# A nanobody against a putative methylmalonyl-CoA epimerase

The target, a putative methylmalonyl-CoA epimerase: MNQIDHIAIAVFSIQKTARTFSNLFNWEFSDIEVLPNQGVKVSFASLGDLHIELIEPMSDHSTLHTFLIKRGEGLHHIALKSGDIQADLSQLGELGMQLIQKGAQNGANGKRIAFISPKETSGVLIELCEPLKGEKQEDA

The starting nanobody: EVQLQASGGGLVQAGGSLRLSCAASRSISDFDAMGWYRQAPGKQRELVASILSDGRTIYPDSVKGRFAISRDNAENTVYLQMNSLKPEDTAVYYCNTKLDGVFEFWGQGTQVTVSS

Here is the predicted structure of the unmutated complex.
């Protein structure tokens, strides 16, 4: 949990924001992946070993849309790489963290993810992100 | 872990009223939104009412003016007042909370049946 996998930015439109970042910084964003069970669309830009994720609600009924209405566009979460997400969640529980969710769930590109409540981390929403089987970490 | 307990459903004549309650296991001032959804047989679950943490409310046109969502922070409870009920309001009603753009919790449904 000492390497950043991605930094996520909540936006109303991936297409608009990706164009802006491409024009300003020459970032290249991936094709949009739709995650119907999470109610979002996502796109990634690679900045070396770190990715920037844009997340957009699929509809006005998405949980992310409620977040955007309340808080506006901007930084949403920091994702940390986890070699074993179940072991890491267990370790956080032993350190006294009260976890909102009981386990990992499926995220983008088939990865396993879990979120830590920002109440435990000074207002920062933290994601744990487990790589796919057979995927190698950059420094391995 | 957020637990939601919905109650107040039942059988009512068209034109009648019902009030649904949703009690939360923790402070409701912590959530970004609380709301009510419904699902009739053979249909998709649809939003009925939502109340944001800043007090704003959201209703679809099908219930606007007939339904009212409210909350009582001291009781950790959200209410749905349903007036002028129609047979097409017959559905299972679910309460829901949303937090941090990624957390969503659902209560068990309560049946509302409106007879003609």
């Amino acid at each position: 949990m000492n390497q950043i996998d991605h930094i996520a930015i909540a936006v109303f439109s991936i297409q608009k924001t990706a164009r802006t970042f491409s024009n300003l910084f020459n970032w290249e964003f991936s094709d949009i992946e739709v995650l119907p069970n999470q109610g979002v669309k996502v796109s990634f830009a690679s900045l070396g070993d770190l990715h920037i994720e844009l997340i957009e609600p699929m509809s006005d009924h998405s949980t992310l849309h409620t977040f955007l209405i309340k808080r506006g566009e901007g930084l949403h979460h920091i994702a940390l790489k986890s070699g074993d997400i179940q072991a890491d969640l267990s370790q956080l529980g032993e350190l006294g963290m009260q976890l909102i969710q009981k386990g990992a769930q499926n995220g983008a590109n088939g990865k396993r993810i879990a979120f830590i409540s920002p109440k435990e981390t000074s207002g920062v929403l933290i994601e744990l992100c487990e790589p796919l089987k057979g995927e190698k970490q950059e420094d391995a | 872990e957020v637990q939601l307990q919905a109650s107040g459903g039942g059988l009512v004549q068209a034109g009648g009223s019902l009030r649904l309650s949703c009690a939360a296991s923790r402070s409701i001032s912590d959530f970004d939104a609380m709301g009510w959804y419904r699902q009739a047989p053979g249909k998709q679950r649809e939003l009925v009412a939502s109340i944001l943490s800043d007090g704003r409310t959201i209703y679809p046109d099908s219930v606007k003016g007939r339904f009212a969502i409210s909350r009582d922070n001291a009781e950790n409870t959200v209410y749905l007042q349903m007036n002028s009920l129609k047979p097409e309001d017959t559905a299972v009603y679910y309460c829901n909370t949303k937090l941090d753009g990624v957390f969503e919790f659902w209560g068990q449904g309560t049946q509302v049946t409106v007879s003609s």

The site on the target includes a helical stretch from Thr63 to Lys70, the nearby His61 and His76, and a patch formed by Ile100, Phe115, Pro118 and Leu125, bordered by Lys119. Numbering runs sequentially along each chain, without an antibody scheme.

Every structure and outcome here comes from a model, so the effects are plausible but untested predictions. Each mutant is made from, and compared with, the best design so far, called the reference.

## Along the target's helix

In CDR3, Lys98 hydrogen-bonds to the backbone of target His61 and rests against target Thr63. What does Lys98His do? The modelled interface improves greatly, and this mutant becomes the reference. His98 keeps Thr63 and hydrogen-bonds to target Thr66, while binder Asp32 settles against target Thr66 and Phe67. The shorter side chain probably lets the binder sit more snugly along the helix.

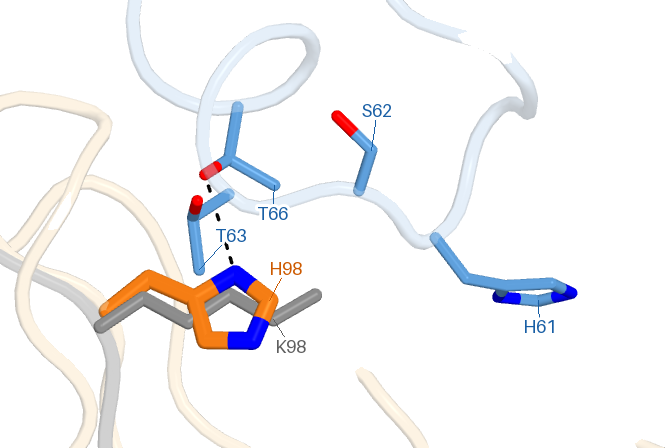
Lys98His beside target His61, Ser62, Thr63 and Thr66, with the old side chain gray, the new one orange and the target blue. The close-ups each come from a single predicted structure, whose polar contacts are dashed; some don't hold up in repeat predictions, and the text doesn't count them.

Binder Ser53 leans on target Lys70, and the backbone of Gly101 hydrogen-bonds to target Thr63. How does Ser53Gly with Gly101Leu fare? Predicted affinity falls. Gly53 has no lasting contact, and Leu101 reaches target Phe67 and Arg71 but gives up the hydrogen bond. Binder Asp32 also loses its packing on the helix, perhaps because the leucine shifts the pose.

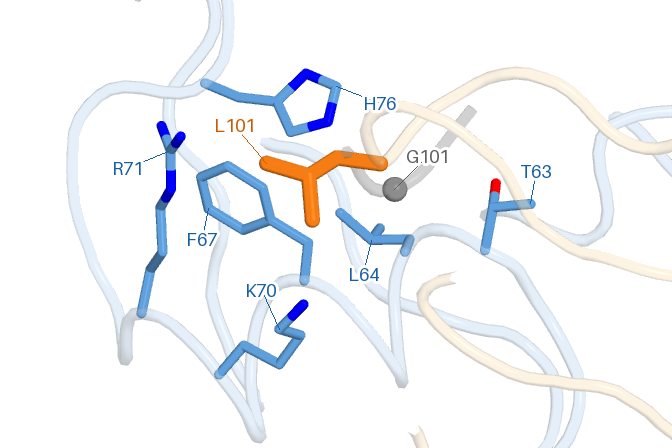
Gly101Leu among target Thr63, Leu64, Phe67 and Arg71.

What about Gly101Ser at that same Thr63 contact, together with Phe31Tyr, where the phenylalanine only grazes target Lys70? The mutant is inferior by the score. Ser101 keeps the backbone bond, but Tyr31 makes no stable contact and Asp32 again leaves Thr66 and Phe67. Even a small side chain at 101 may be disruptive, though Tyr31 could be responsible.

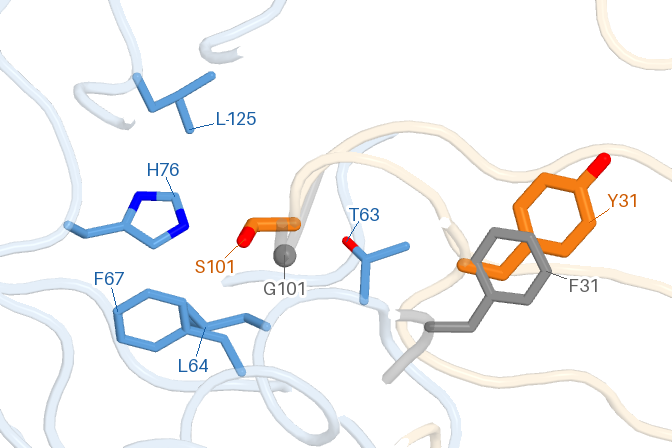
Gly101Ser and Phe31Tyr, with target Thr63, Leu64, Phe67 and His76.

Asp54, in CDR2, lies against target Ile69. Does reversing its charge with Asp54Lys matter? Predicted affinity is essentially unchanged, and the reference stays. The lysine merely brushes target Ile69 and Lys70, suggesting that charge counts for little here.

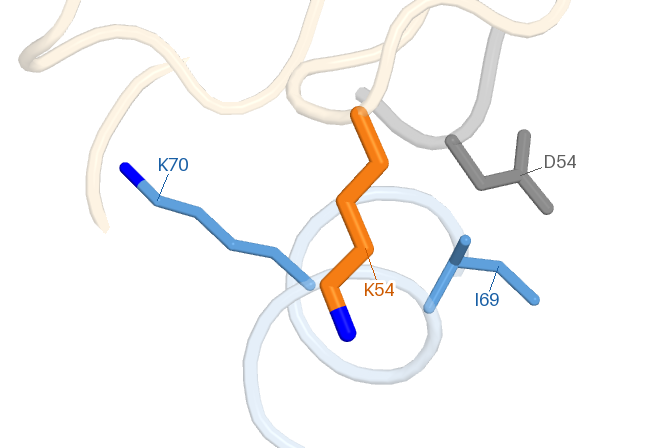
Asp54Lys near target Ile69 and Lys70.

## CDR3 and its neighbouring loops

Binder His98 holds target Thr63 and Thr66, while Phe103 covers target Ile100, Phe115, Ser117 and Leu125. What follows from His98Ser with Phe103Ile? The modelled interface deteriorates severely, and the model cannot place the binder reliably. Shrinking both rings probably removes support on both sides of the site, though their shares cannot be separated.

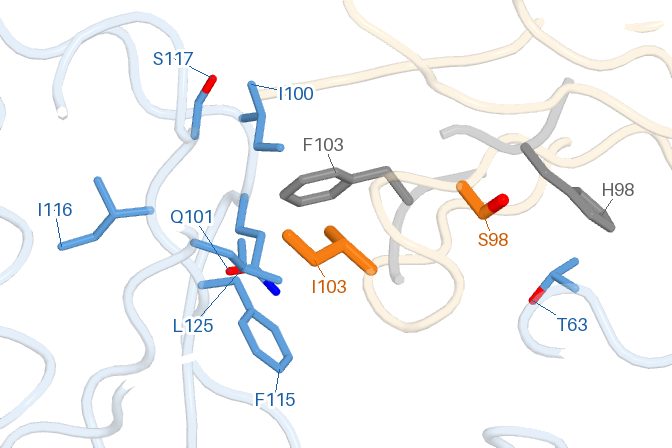
Phe103Ile and His98Ser, with target Thr63, Ile100, Phe115 and Leu125.

Binder Phe31 skims target Lys70, and Leu52 skims target Thr66 and Ile69. How do Phe31Val and Leu52Ser fare together? Predicted affinity falls steeply. Both replacements remain marginal contacts, yet the backbone bonds from binder Asp100 to target His76 and from Gly101 to target Thr63 disappear. The larger hydrophobic residues may brace the binder's own loops.

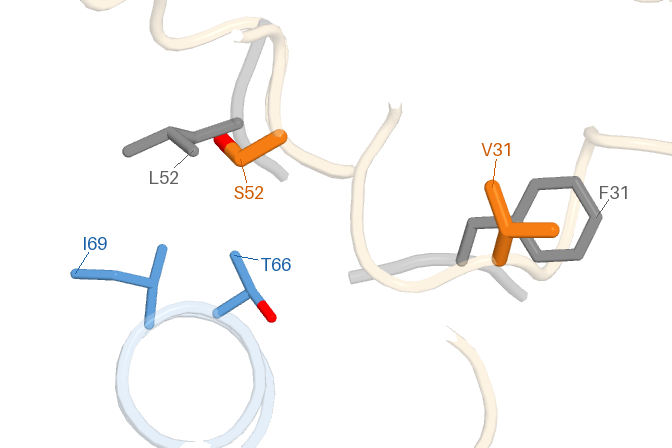
Leu52Ser and Phe31Val, with target Thr66 and Ile69.

Binder Ser29 bonds through its backbone to target Lys70, Asp54 touches target Ile69, and Asp100 meets target Pro118 and makes its backbone bond to His76. What comes of Ser29Glu, Asp54Lys and Asp100Tyr? This mutant is superior by the score, and all three mutations enter the reference. Glu29 and Lys54 make only glancing contact. Tyr100 keeps the earlier contacts and adds target Ile100, while binder Asp30 gains a salt bridge to target Lys119. An aromatic ring plausibly suits this nonpolar patch and Asp54Lys alone was neutral, but Glu29 may share the credit.

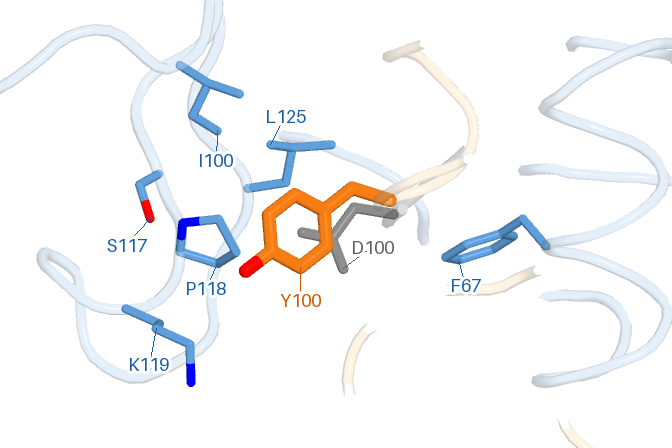
Asp100Tyr among target Phe67, Ile100, Pro118 and Lys119.

Binder Phe103 now lies across target Ile100, Gln101 and Phe115. Can Phe103Ser take its place? Predicted affinity falls. The serine hydrogen-bonds to Gln101 and binder Val102 picks up contacts, but the ring's packing is gone, as is a backbone bond between binder Gly101 and target Leu64. A polar contact seems poor compensation for uncovering hydrophobic surface.

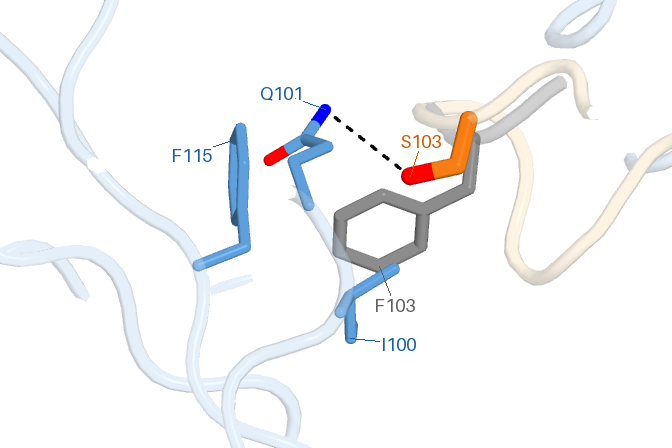
Phe103Ser beside target Ile100, Gln101 and Phe115.

Binder Leu99 hardly reaches target Ile100, whereas Tyr100 packs against both that residue and target Pro118. What happens with Leu99Asp and Tyr100Asp? The modelled interface deteriorates. Both aspartates form salt bridges with target Lys119, but binder Asp30 loses its own, and position 100 lets go of target Ile100 and His76. The new charges apparently compete for a lysine that already had a partner, at the cost of nonpolar packing.

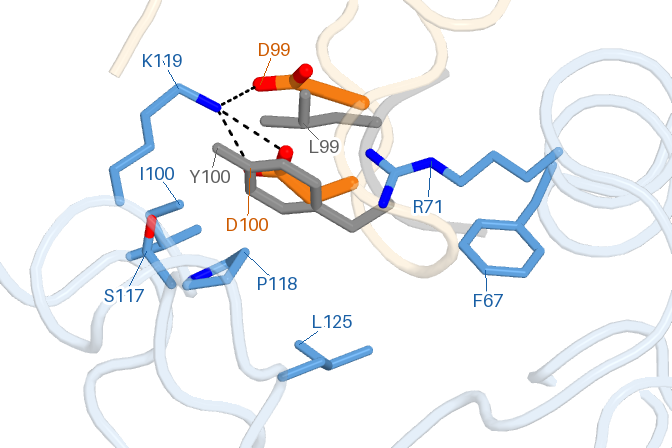
Tyr100Asp and Leu99Asp, with target Ile100, Pro118 and Lys119.

## Around target Thr63, Thr66 and Lys70

Binder Ala33 sits against target Thr66, and Glu104 just reaches target Thr63. Where do Ala33Met and Glu104Arg lead? Predicted affinity rises, and both mutations join the reference. Met33 stays on Thr66, while Arg104 lies along Thr63 and hydrogen-bonds to the backbone of target His61. Arginine can donate to a backbone carbonyl as glutamate cannot, which may explain the gain, although methionine's extra surface could help too.

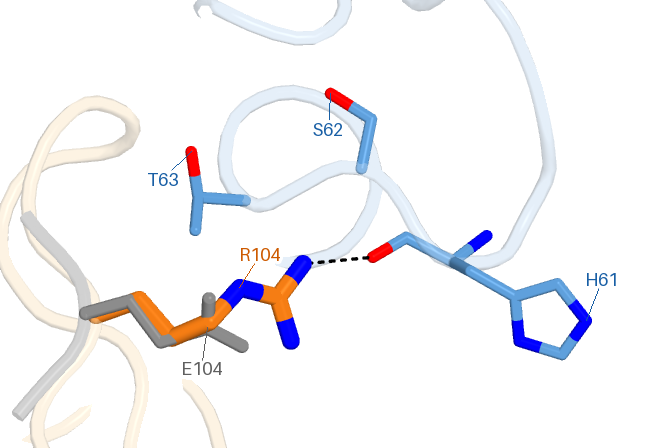
Glu104Arg beside target His61, Ser62 and Thr63.

The backbone of binder Gly101 bonds to target Thr63 and Leu64, and Val102 touches target Phe115. What is the effect of Gly101Leu with Val102Thr? The mutant is far inferior by the score, with no dependable binding pose. Leucine may crowd a close backbone approach, while threonine brings a hydroxyl to a greasy surface.

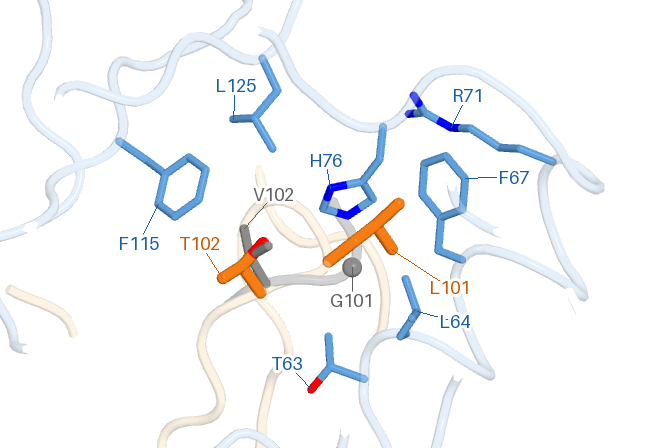
Gly101Leu and Val102Thr, with target Thr63, Leu64, Phe115 and Leu125.

Binder Asp32 packs against target Thr66 and Phe67 and forms a salt bridge with Lys70. What if Asp32Gly accompanies Gly101Arg, at the backbone contact with target Thr63 and Leu64? Predicted affinity falls sharply, and the binder's placement becomes uncertain. Glycine cannot make the salt bridge, and arginine probably lacks room at 101, so either could account for it.

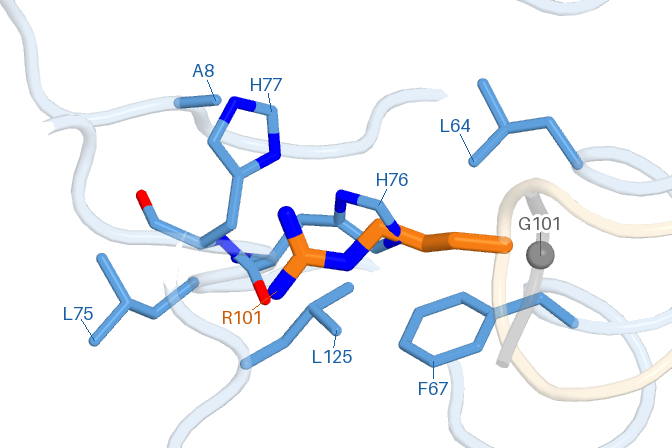
Gly101Arg laid onto the earlier design's pose, near target Leu64, Phe67, His76 and Leu125.

Binder Ser53 rests on target Lys70. How does the larger ring of Ser53Tyr do there? The modelled interface deteriorates. Tyrosine still lies on Lys70 and binder Asp32 now packs there too, but binder Glu29 loses a backbone bond that it makes to this lysine in the reference. The added bulk may disturb the arrangement around Lys70 without reaching a new partner.

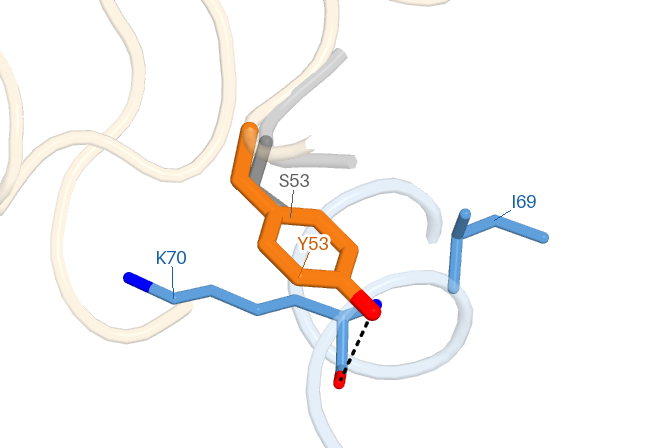
Ser53Tyr beside target Ile69 and Lys70.

## Across the three CDRs

Binder Lys54 lightly touches target Ile69 and Lys70, while Tyr100 engages target His76, Ile100 and Pro118. What do Lys54Arg and Tyr100Lys bring? The modelled interface deteriorates drastically, leaving no trustworthy pose. Position 100 is the likelier cause, since lysine removes the ring and adds positive charge near target Lys119, but it is not tested alone.

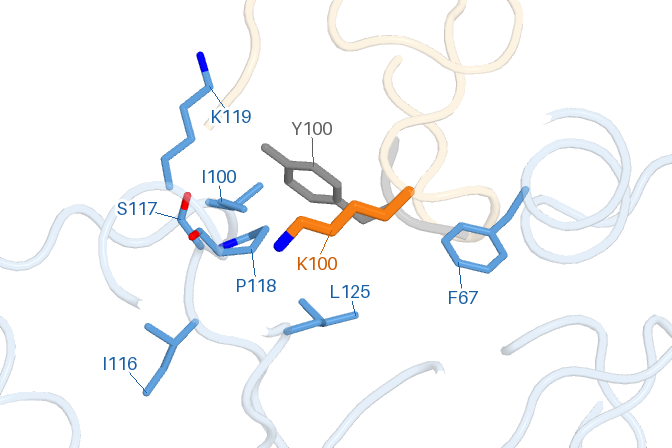
Tyr100Lys laid onto the earlier design's pose, near target Ile100, Pro118 and Lys119.

Binder Asp32 and Met33 both contact target Thr66, and the aspartate also meets target Phe67 and Lys70. What about the conservative pair Asp32Glu and Met33Leu? Predicted affinity falls. Leu33 keeps Thr66 and Glu32 touches the same partners as before, but the salt bridge to Lys70 is gone. The longer acid may misplace its charge, though the leucine could also contribute.

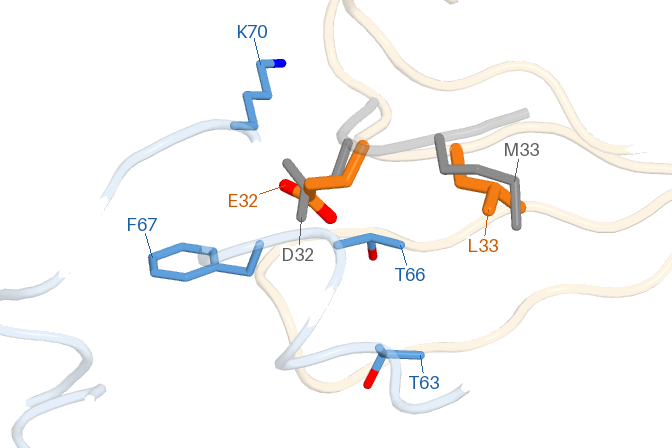
Asp32Glu and Met33Leu, with target Thr63, Thr66, Phe67 and Lys70.

Binder His98 and Arg104 flank target Thr63, bonding to Thr66 and His61 respectively, and Tyr100 covers target Ile100 and Pro118. What happens when His98Lys, Tyr100Asp and Arg104Glu restore the starting residues? The mutant is much inferior by the score, and the model finds no convincing placement. That fits the earlier gains coming from these positions, without showing which matters most.

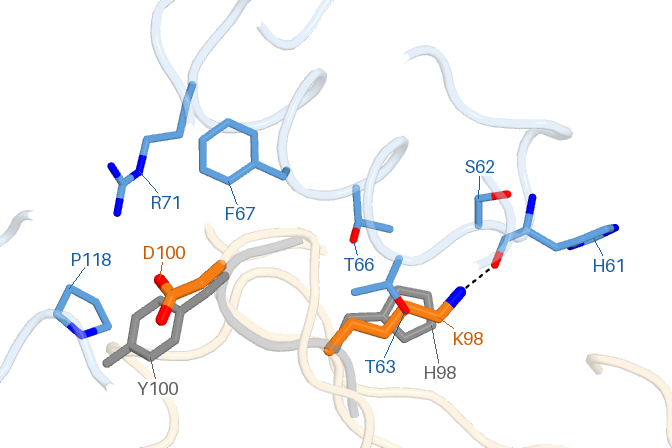
Tyr100Asp and His98Lys, with target Thr63, Thr66, Phe67 and Pro118.

Binder Phe31 and Lys54 both graze target Lys70, and Lys54 also brushes target Ile69. How do Phe31Tyr and Lys54Gly turn out? Predicted affinity falls a long way. Tyr31 remains peripheral and Gly54 has no persistent contact, so the contacts do not explain a loss this large. Altered loop shape is one possibility.

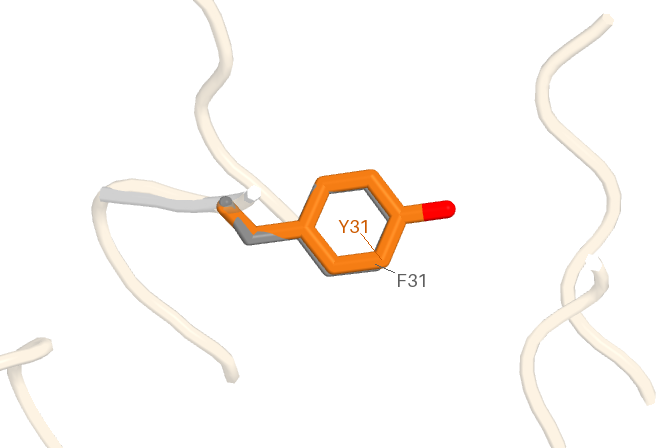
Phe31Tyr, with no target residue close enough to be drawn.

What does Ser53Trp do where the binder's serine meets target Lys70? The mutant is inferior by the score. Tryptophan packs on the same lysine and gains no other partner. The contacts reveal no clear cause, but as with tyrosine, a large ring seems a poor fit.

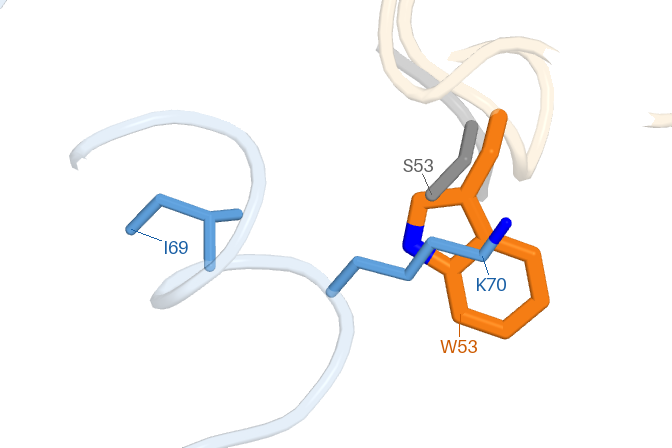
Ser53Trp beside target Ile69 and Lys70.

## What this target wants

The best design carries Ser29Glu, Ala33Met, Asp54Lys, Lys98His, Asp100Tyr and Glu104Arg. It is far superior to the start by the score, and its interface is predicted with confidence.

Its sequence: EVQLQASGGGLVQAGGSLRLSCAASRSIEDFDMMGWYRQAPGKQRELVASILSKGRTIYPDSVKGRFAISRDNAENTVYLQMNSLKPEDTAVYYCNTHLYGVFRFWGQGTQVTVSS

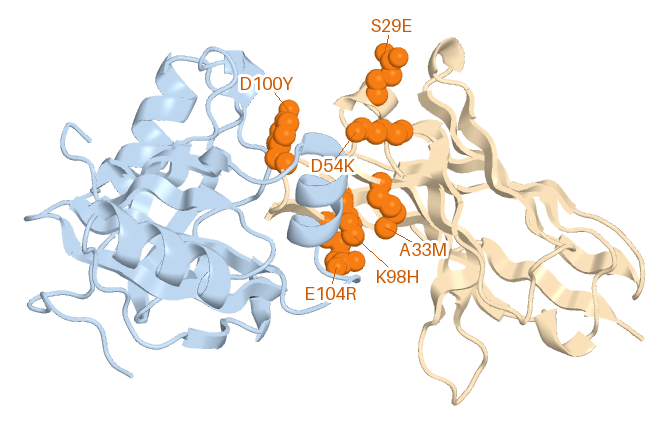
The final complex, with the target pale blue, the binder pale orange and the side chains that differ from the start as orange spheres.

Along the target's helix, the predictions favor histidine at binder position 98 for Thr63 and Thr66, and aspartate at 32 for Lys70. They also favor Arg104 reaching the backbone of target His61, a gain made together with Met33. Glycine at 101 appears to let the binder's backbone approach target Thr63 and Leu64, and every replacement tried there loses ground, though always alongside another mutation.

On the patch around target Ile100, Phe115 and Pro118, the predictions favor aromatic rings at binder positions 100 and 103, with nonpolar Val102 between them and Asp30 pairing with target Lys119. They argue against charge at 100, a small polar residue at 103, large rings at 53 and, more tentatively, replacing Phe31 despite its slight contact with the target.